Designing a minibinder against a nuclear transport factor 2 family protein

A glutamate stands out among the small alanine side chains on a largely helical patch of the target, a bacterial nuclear transport factor 2 family protein. A 70-residue minibinder is modelled with two helices lying across this patch. All structures and effects on binding described here come from computer prediction, not from laboratory measurement.

Target sequence: MTTSNSLEVPTPLASYIEAANAGTAAAALAAFSESAVVQDEGAVRRGHEAIREWIEETVGKYQFHITPLDVREAGDHVVVHCQVSGSFPGSPVELDFETITSSSKISHLAIR

Starting binder: PPYAGLSPAERRRAERRARYERLLAQAREMMDLLREALAEGKLSPEDRAEIEAFLERMRRRYESYARELQ

Structure prediction before any mutation:
């Protein structure tokens, strides 16, 4: 997982990205804590059931492929700037994956 | 200072080793995360198989990185 910049993607986010890119929704979900929250497109999804549906839509239906481009720390979270491609209008796009980790898992992910 | 007294070739080897050590550590952490999910016992047979397949890919990557350090 290498780009033009030196990257220190938090391990649970890196695991999610690799599993999502491989199309393995259950493995991608494993990177999230049981009470994790995902915010994407203004929608909030809480817990594994809702996040599983979000993963299946983004990865399964739209075939998201996520490529980290840059990483920066921002207070208590890490922002990973990514290119995201898939079967959606306007692909590819660049989005920020704002991540908080707890106990070696993603506790909060906001994609903006 | 790190790498003081090393030739350019020795420095490149040390930097390569450090890079692979970091990759090895990350692969191990990913495997631990996946093993924890498998141990919780709340998975359908399909979900278990997906996680096991992904874990096996990570294990092979770990072994590949370990060979690079020899």
């Amino acid at each position: 997982m290498t780009t033009s910049n030196s990257l220190e993607v938090p391990t649970p986010l890196a695991s999610y990205i690799e599993a999502a890119n491989a199309g393995t929704a259950a493995a991608a979900l494993a990177a999230f804590s049981e009470s994790a929250v995902v915010q994407d497109e203004g929608a909030v999804r809480r817990g594994h059931e809702a996040i599983r549906e979000w993963i299946e839509e983004t990865v399964g239906k739209y075939q998201f492929h996520i490529t980290p481009l840059d990483v920066r720390e921002a207070g208590d979270h890490v922002v990973v700037h990514c290119q995201v491609s898939g079967s959606f209008p306007g692909s590819p796009v660049e989005l920020d994956f704002e991540t908080i980790t707890s106990s070696s898992k993603i506790s909060h992910l906001a994609i903006r | 200072p790190p790498y003081a007294g090393l030739s350019p070739a020795e420095r490149r080897r040390a930097e390569r080793r450090a890079r692979y050590e970091r990759l090895l550590a990350q692969a191990r952490e990913m495997m631990d995360l996946l093993r924890e999910a498998l141990a919780e016992g709340k998975l359908s047979p399909e979900d278990r198989a997906e996680i096991e397949a992904f874990l096996e890919r990570m294990r092979r990557r770990y072994e590949s990185y370990a060979r690079e350090l020899q």

That glutamate, target E18, initially forms a salt bridge with binder R61 and touches binder M30 and F54. Nearby, binder L33, L34 and I51 cover target alanines. Each mutant is compared with the reference, meaning the best design so far, beginning with the starting binder.

1. Is binding to the target enhanced by F54→Y? No, it is predicted to be diminished. On the binder's second helix, F54 rests against target E18, A19 and A27. Tyrosine keeps the alanine contacts, adds target T24 and hydrogen-bonds to the A19 backbone, but gives up E18. Binder E50 also gains contact with T24, while binder Q26 loses its bond to the backbone of target V9. Accommodating the hydroxyl may shift the binder at a cost the new bond cannot repay.

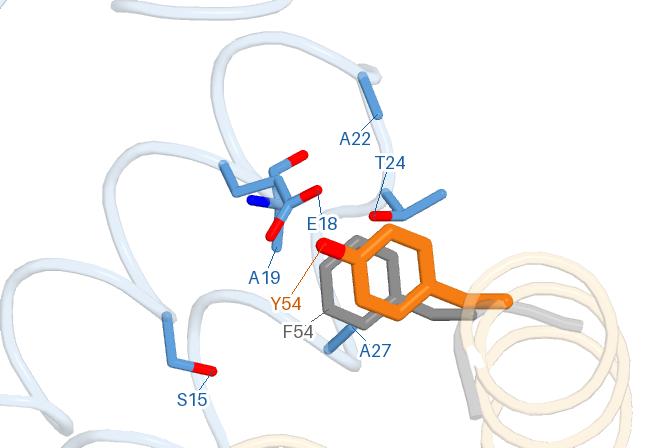
The F54→Y swap, with the old side chain in gray, the new one in orange and target residues, including E18, A19, T24 and A27, in blue. Dashes in these pictures mark polar contacts in a single prediction; the discussion ignores those that don't recur across predictions.

2. Does K42→H make the binder bind the target better? No, predicted binding stays about the same. K42 lies in a binder loop and only grazes target E34, and histidine finds no lasting partner. The bond from binder Q26 to target V9 also disappears, but the loop side chain itself seems to contribute little. K42 stays.

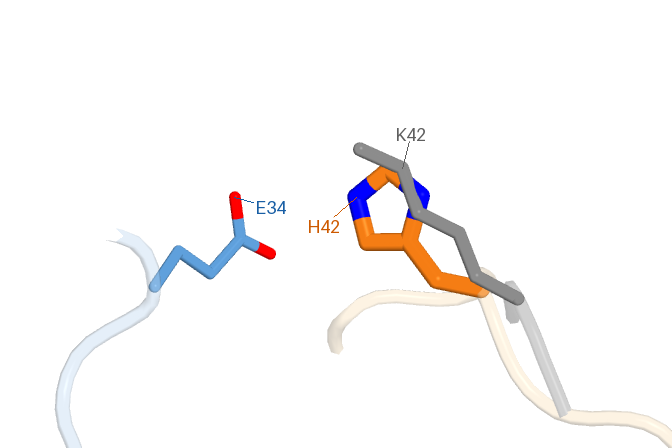
The binder's K42→H swap, shown with target E34.

3. Is R61→F a help, a hindrance, or neither for binding? Neither, according to the prediction. Phenylalanine removes the second helix's salt bridge to target E18 and merely brushes target M1, while binder F54 picks up target A22. Either the salt bridge is worth little or the added packing offsets its loss. The reference keeps R61.

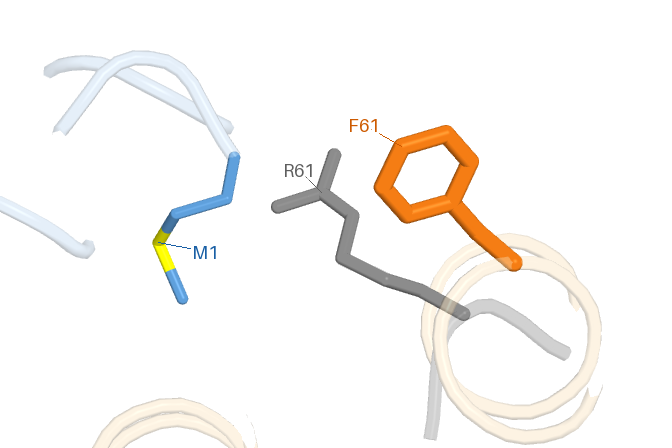
The R61→F swap near target M1, with the old binder laid onto the new pose.

4. What does M30→Y do to the interaction with the target? It greatly loosens the modelled interaction. M30, on the first helix, lies against target A14, S15 and E18, whereas the mutant cannot be placed reliably on the target. A slim, flexible methionine can follow the surface of a helix, and a rigid aromatic ring is probably too bulky for this space.

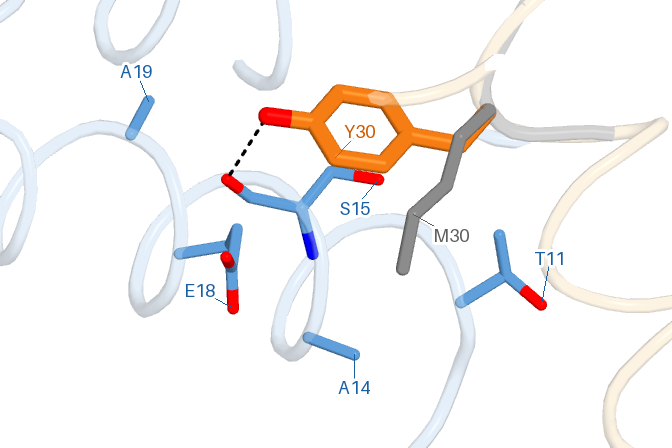
The binder's M30→Y swap, shown with target A14, S15 and E18.

5. Is binding enhanced by L33→V? No, it is predicted to be sharply diminished. From the first helix, L33 nestles against target P12, A30 and A31. The valine mutant has no dependable bound arrangement from which to read contacts. Valine is also nonpolar, but it is shorter and less favorable in a helix, so it may fail to reach this patch.

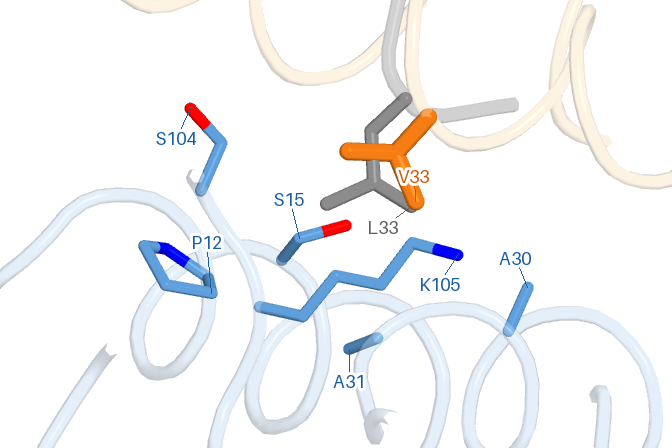
The binder's L33→V swap, shown with target P12, A30 and A31.

6. Does E36→R make the binder bind better? Yes, predicted binding goes up, and this mutant becomes the reference. On the first helix, E36 has only a glancing contact with target K105, and arginine has an equally faint one with target S104. The swap reverses a charge at the rim of the site, but these contacts do not explain the gain.

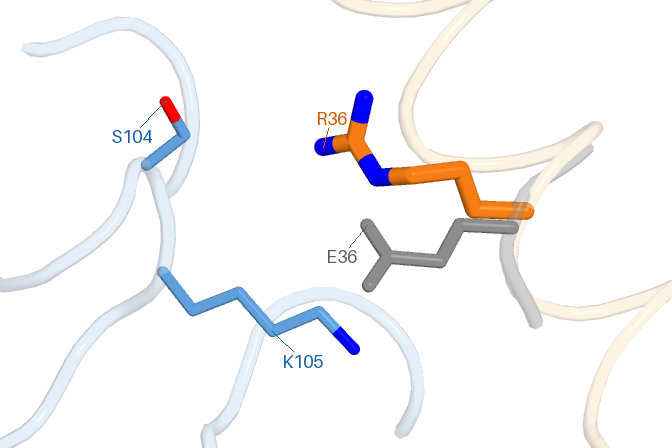
The binder's E36→R swap, shown with target S104 and K105.

7. What is the verdict on Q26→N: a help, a hindrance, or neither? A large hindrance to predicted binding. Q26, on the first helix, hydrogen-bonds to the backbone of target loop residue V9 and leans on target T11. Asparagine loses the bond and scarcely meets T11. It carries the same amide on a chain one carbon shorter, which suggests that reach matters here.

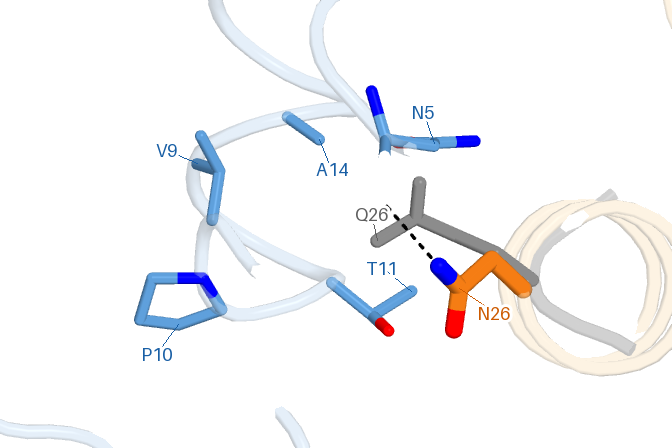
The binder's Q26→N swap, shown with target V9, P10 and T11.

8. What does E50→W do to the interaction? It is predicted to loosen it severely. E50, on the second helix, sits against target A26 and hydrogen-bonds to the backbone of target A25 and A26. With tryptophan, the binder's placement becomes uncertain. A carboxylate suits the exposed backbone NH groups at the start of a helix, and tryptophan probably adds bulk while forfeiting those bonds.

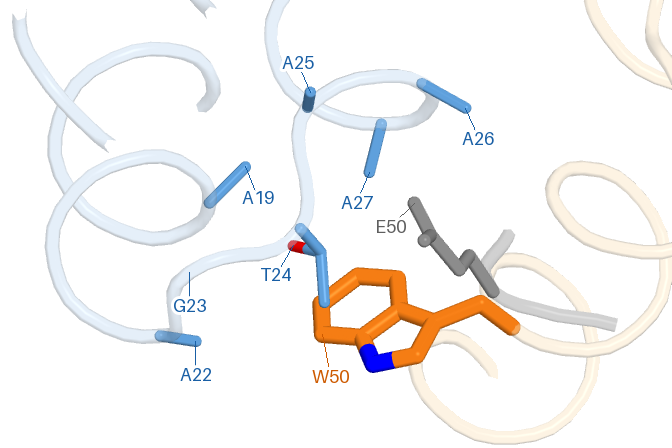
The E50→W swap near target T24, A25 and A26, with the mutant laid onto the earlier design's pose.

9. Is binding enhanced in the L33→Q mutant? No, computed binding is diminished. Glutamine exchanges leucine's packing against target P12, A30 and A31 for a hydrogen bond to the backbone of target S104. Taken with the valine result, this suggests that the position needs both length and a nonpolar tip to cover the proline and alanines.

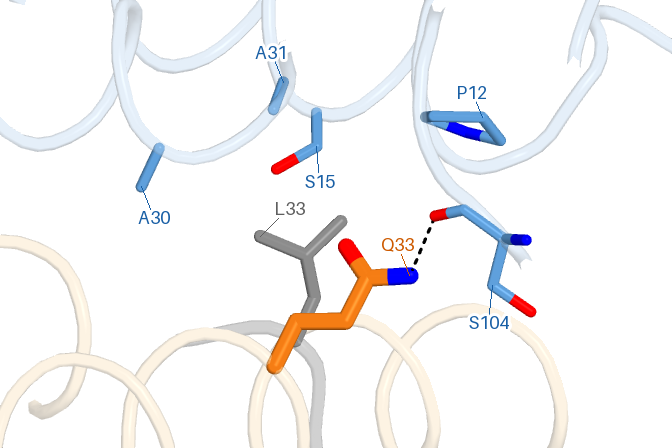
The binder's L33→Q swap, shown with target P12, A30, A31 and S104.

10. Does F54→N make the binder hold the target better? No, it is predicted to bind far worse. In the current reference, the ring of F54 spreads over target E18, A19, A22 and A27. With asparagine, no trustworthy complex emerges. A small polar amide is presumably a poor cover for a surface made largely of alanine methyl groups.

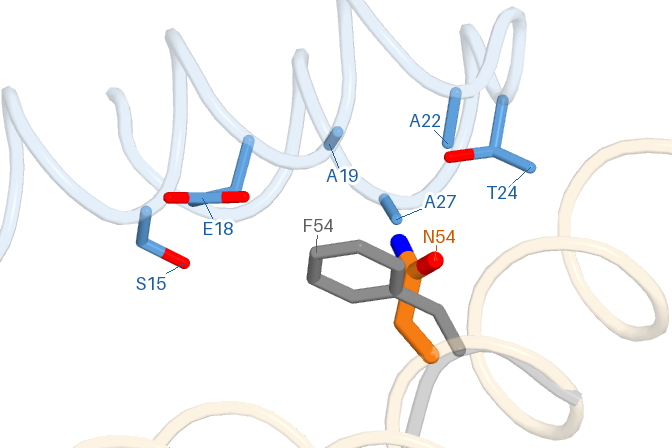
The F54→N swap near target E18, A19, A22 and A27, with the mutant laid onto the earlier design's pose.

11. Does Q26→R help binding, hinder it, or neither? Neither, really, in the prediction. Arginine preserves glutamine's bond to the target V9 backbone and its packing against target T11. It adds hydrogen bonds to T11 and to the backbone of target S6 and L7, and both it and binder L23 settle against L7. The cost of ordering a flexible side chain and loop may cancel these additions. Q26 stays.

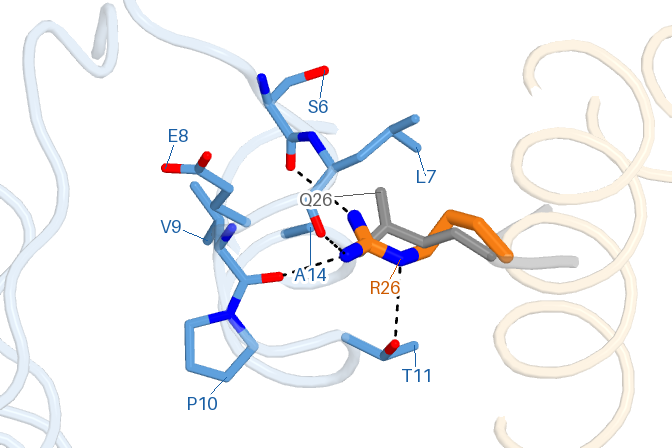
The binder's Q26→R swap, shown with target S6, L7, V9 and T11.

12. What does E29→Q do to the interaction? Nothing notable; the predicted interaction holds. Glutamate and glutamine both hydrogen-bond to target T11 from this first-helix position, although glutamine no longer presses against it. The bond apparently does not need a negative charge. The reference retains E29.

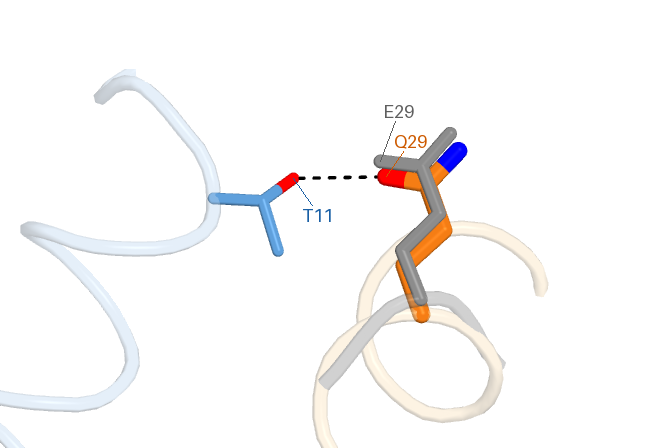
The binder's E29→Q swap, shown with target T11.

13. Is binding enhanced by F54→L? No, it is expected to be greatly diminished. Leucine still meets target A19 and A27 but loses phenylalanine's contacts with target E18 and A22. Nonpolar character alone therefore seems insufficient. Alongside tyrosine and asparagine, this points to a need for a broad, flat ring without a polar group.

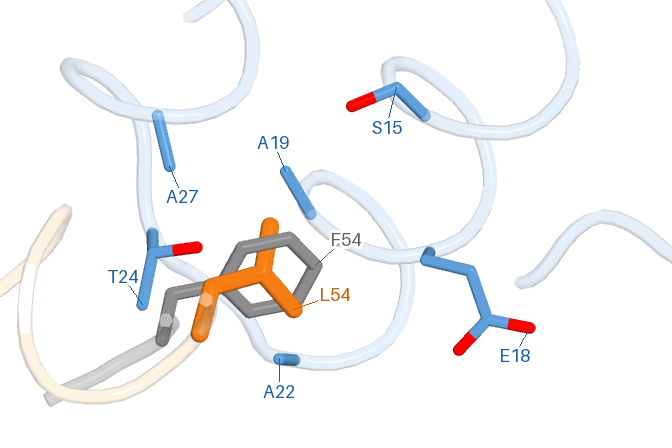
The binder's F54→L swap, shown with target E18, A19, A22 and A27.

14. Does the binder swap A27→Y make it bind better? Yes, predicted binding goes up. The binder's A27, on the first helix, makes no consistent contact with the target, whereas tyrosine reaches across and hydrogen-bonds to target E18. The gain plausibly comes from giving that carboxylate a hydroxyl partner from a previously unused position. This mutant, carrying R36 and Y27, becomes the reference.

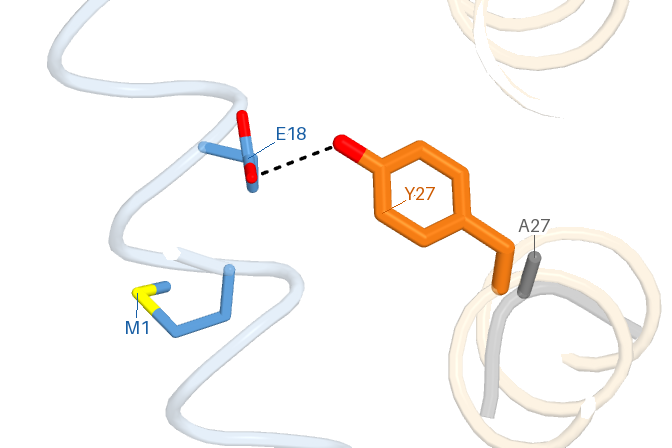
The binder's A27→Y swap, shown with target M1 and E18.

15. Is A37→S a help, a hindrance, or neither? Neither, as far as computed binding goes. A37, on the first helix, skims target A30, and serine lightly touches both A30 and target K105. A small side chain of either kind seems acceptable at this margin of the site, and A37 is kept.

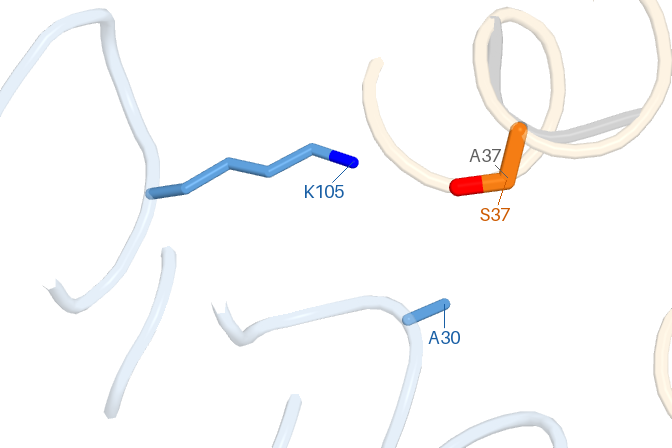
The binder's A37→S swap, shown with target A30 and K105.

16. What does Q26→R do to the interaction now that the binder carries Y27? It loosens the predicted interaction. Glutamine's bond to the target V9 backbone is lost, and arginine makes only faint contact with target L7, E8, V9, T11 and A14. The same swap is neutral in mutant 11, which lacks Y27, so the neighboring tyrosine may alter how arginine can approach the loop.

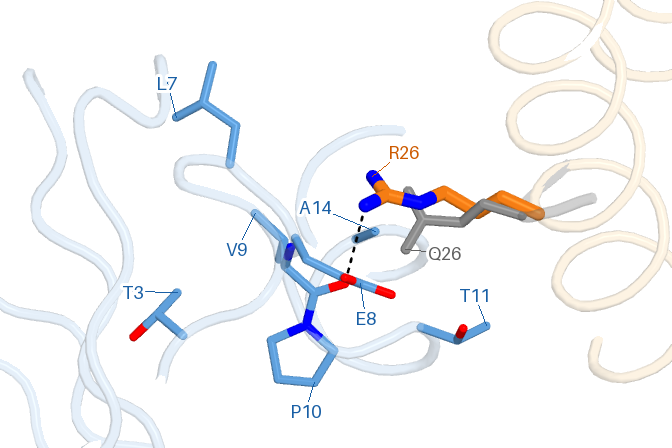
The binder's Q26→R swap, shown with target L7, E8, V9, T11 and A14.

17. Is binding enhanced by F54→N with binder Y27 in place? No, it is predicted to be heavily diminished. Phenylalanine covers target E18, A19, A22 and A27, and the asparagine mutant again has no convincing position on the target. The bond from Y27 to E18 apparently cannot make up for the missing ring.

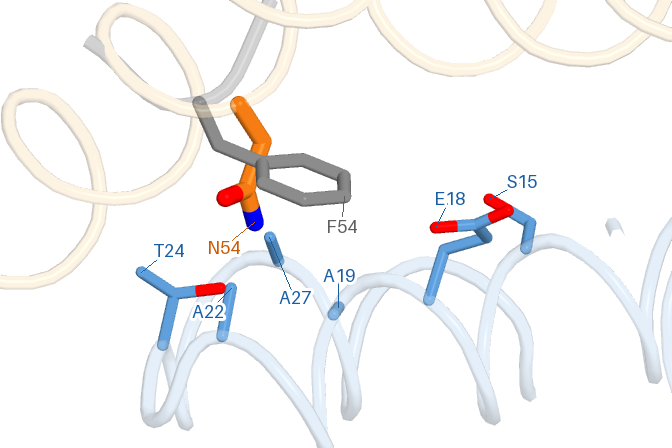
The F54→N swap beside target E18, A19, A22 and A27, with the mutant superimposed on the earlier design's pose.

18. Does L34→Q make the binder bind better? No, modelled binding stays about the same. L34, on the first helix, rests on target A27. Glutamine maintains that contact and adds hydrogen bonds to target S15 and the A27 backbone. These may just repay the cost of removing water from its amide. L34 stays.

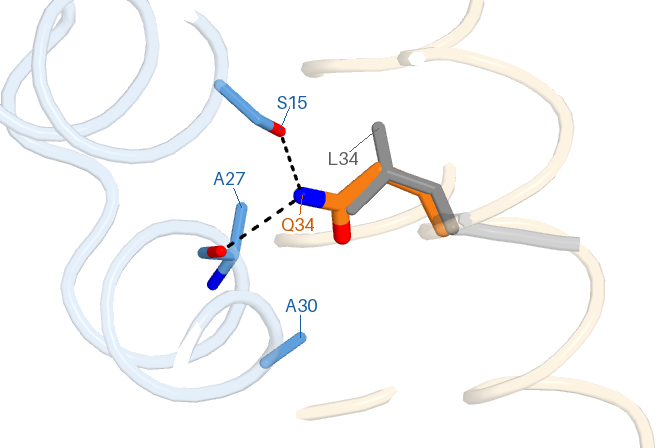
The binder's L34→Q swap, shown with target S15, A27 and A30.

The best design overall carries E36→R and A27→Y. It is predicted to bind far better than the starting binder, and its interface is modelled with confidence.

Final binder: PPYAGLSPAERRRAERRARYERLLAQYREMMDLLRRALAEGKLSPEDRAEIEAFLERMRRRYESYARELQ

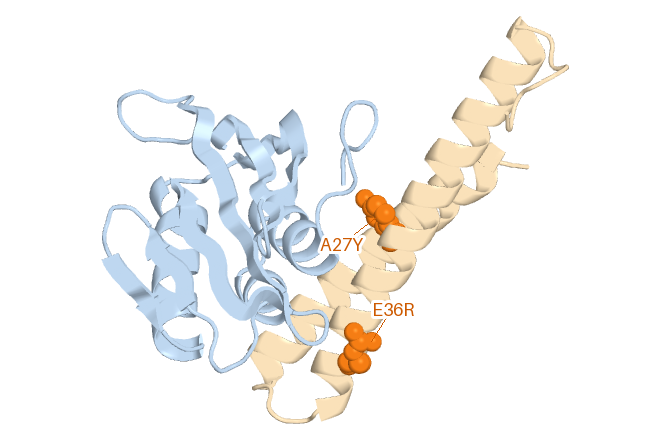
The whole final complex, with the target in pale blue, the binder in pale orange and the side chains that differ from the start as orange spheres.

The predictions favor a binder that covers this target's alanine-rich helices with closely fitted nonpolar side chains. They prefer phenylalanine at binder position 54, over target E18, A19, A22 and A27; leucine at 33, against target P12, A30 and A31; and flexible methionine at 30, along target A14 and S15. Binder I51 also lies on target A26 and A27, and binder D47 forms a salt bridge with target R52, though no swap tests either.

Around that core, they favor polar side chains long enough to reach their partners: glutamine at binder position 26 for the target V9 backbone, glutamate at 50 for the backbone of target A25 and A26, and tyrosine at 27 for target E18. Arginine is preferred to glutamate at 36, for reasons that remain unclear. Binder positions 29, 34, 37, 42 and 61 each tolerate the one alternative tried.

The predictions argue against shortening the side chain at binder position 26 or 33, placing a bulky ring at 30 or 50, using arginine at 26 beside Y27, and replacing F54 with something smaller or more polar. They also disfavor trading good packing at 33 or 54 for an extra hydrogen bond.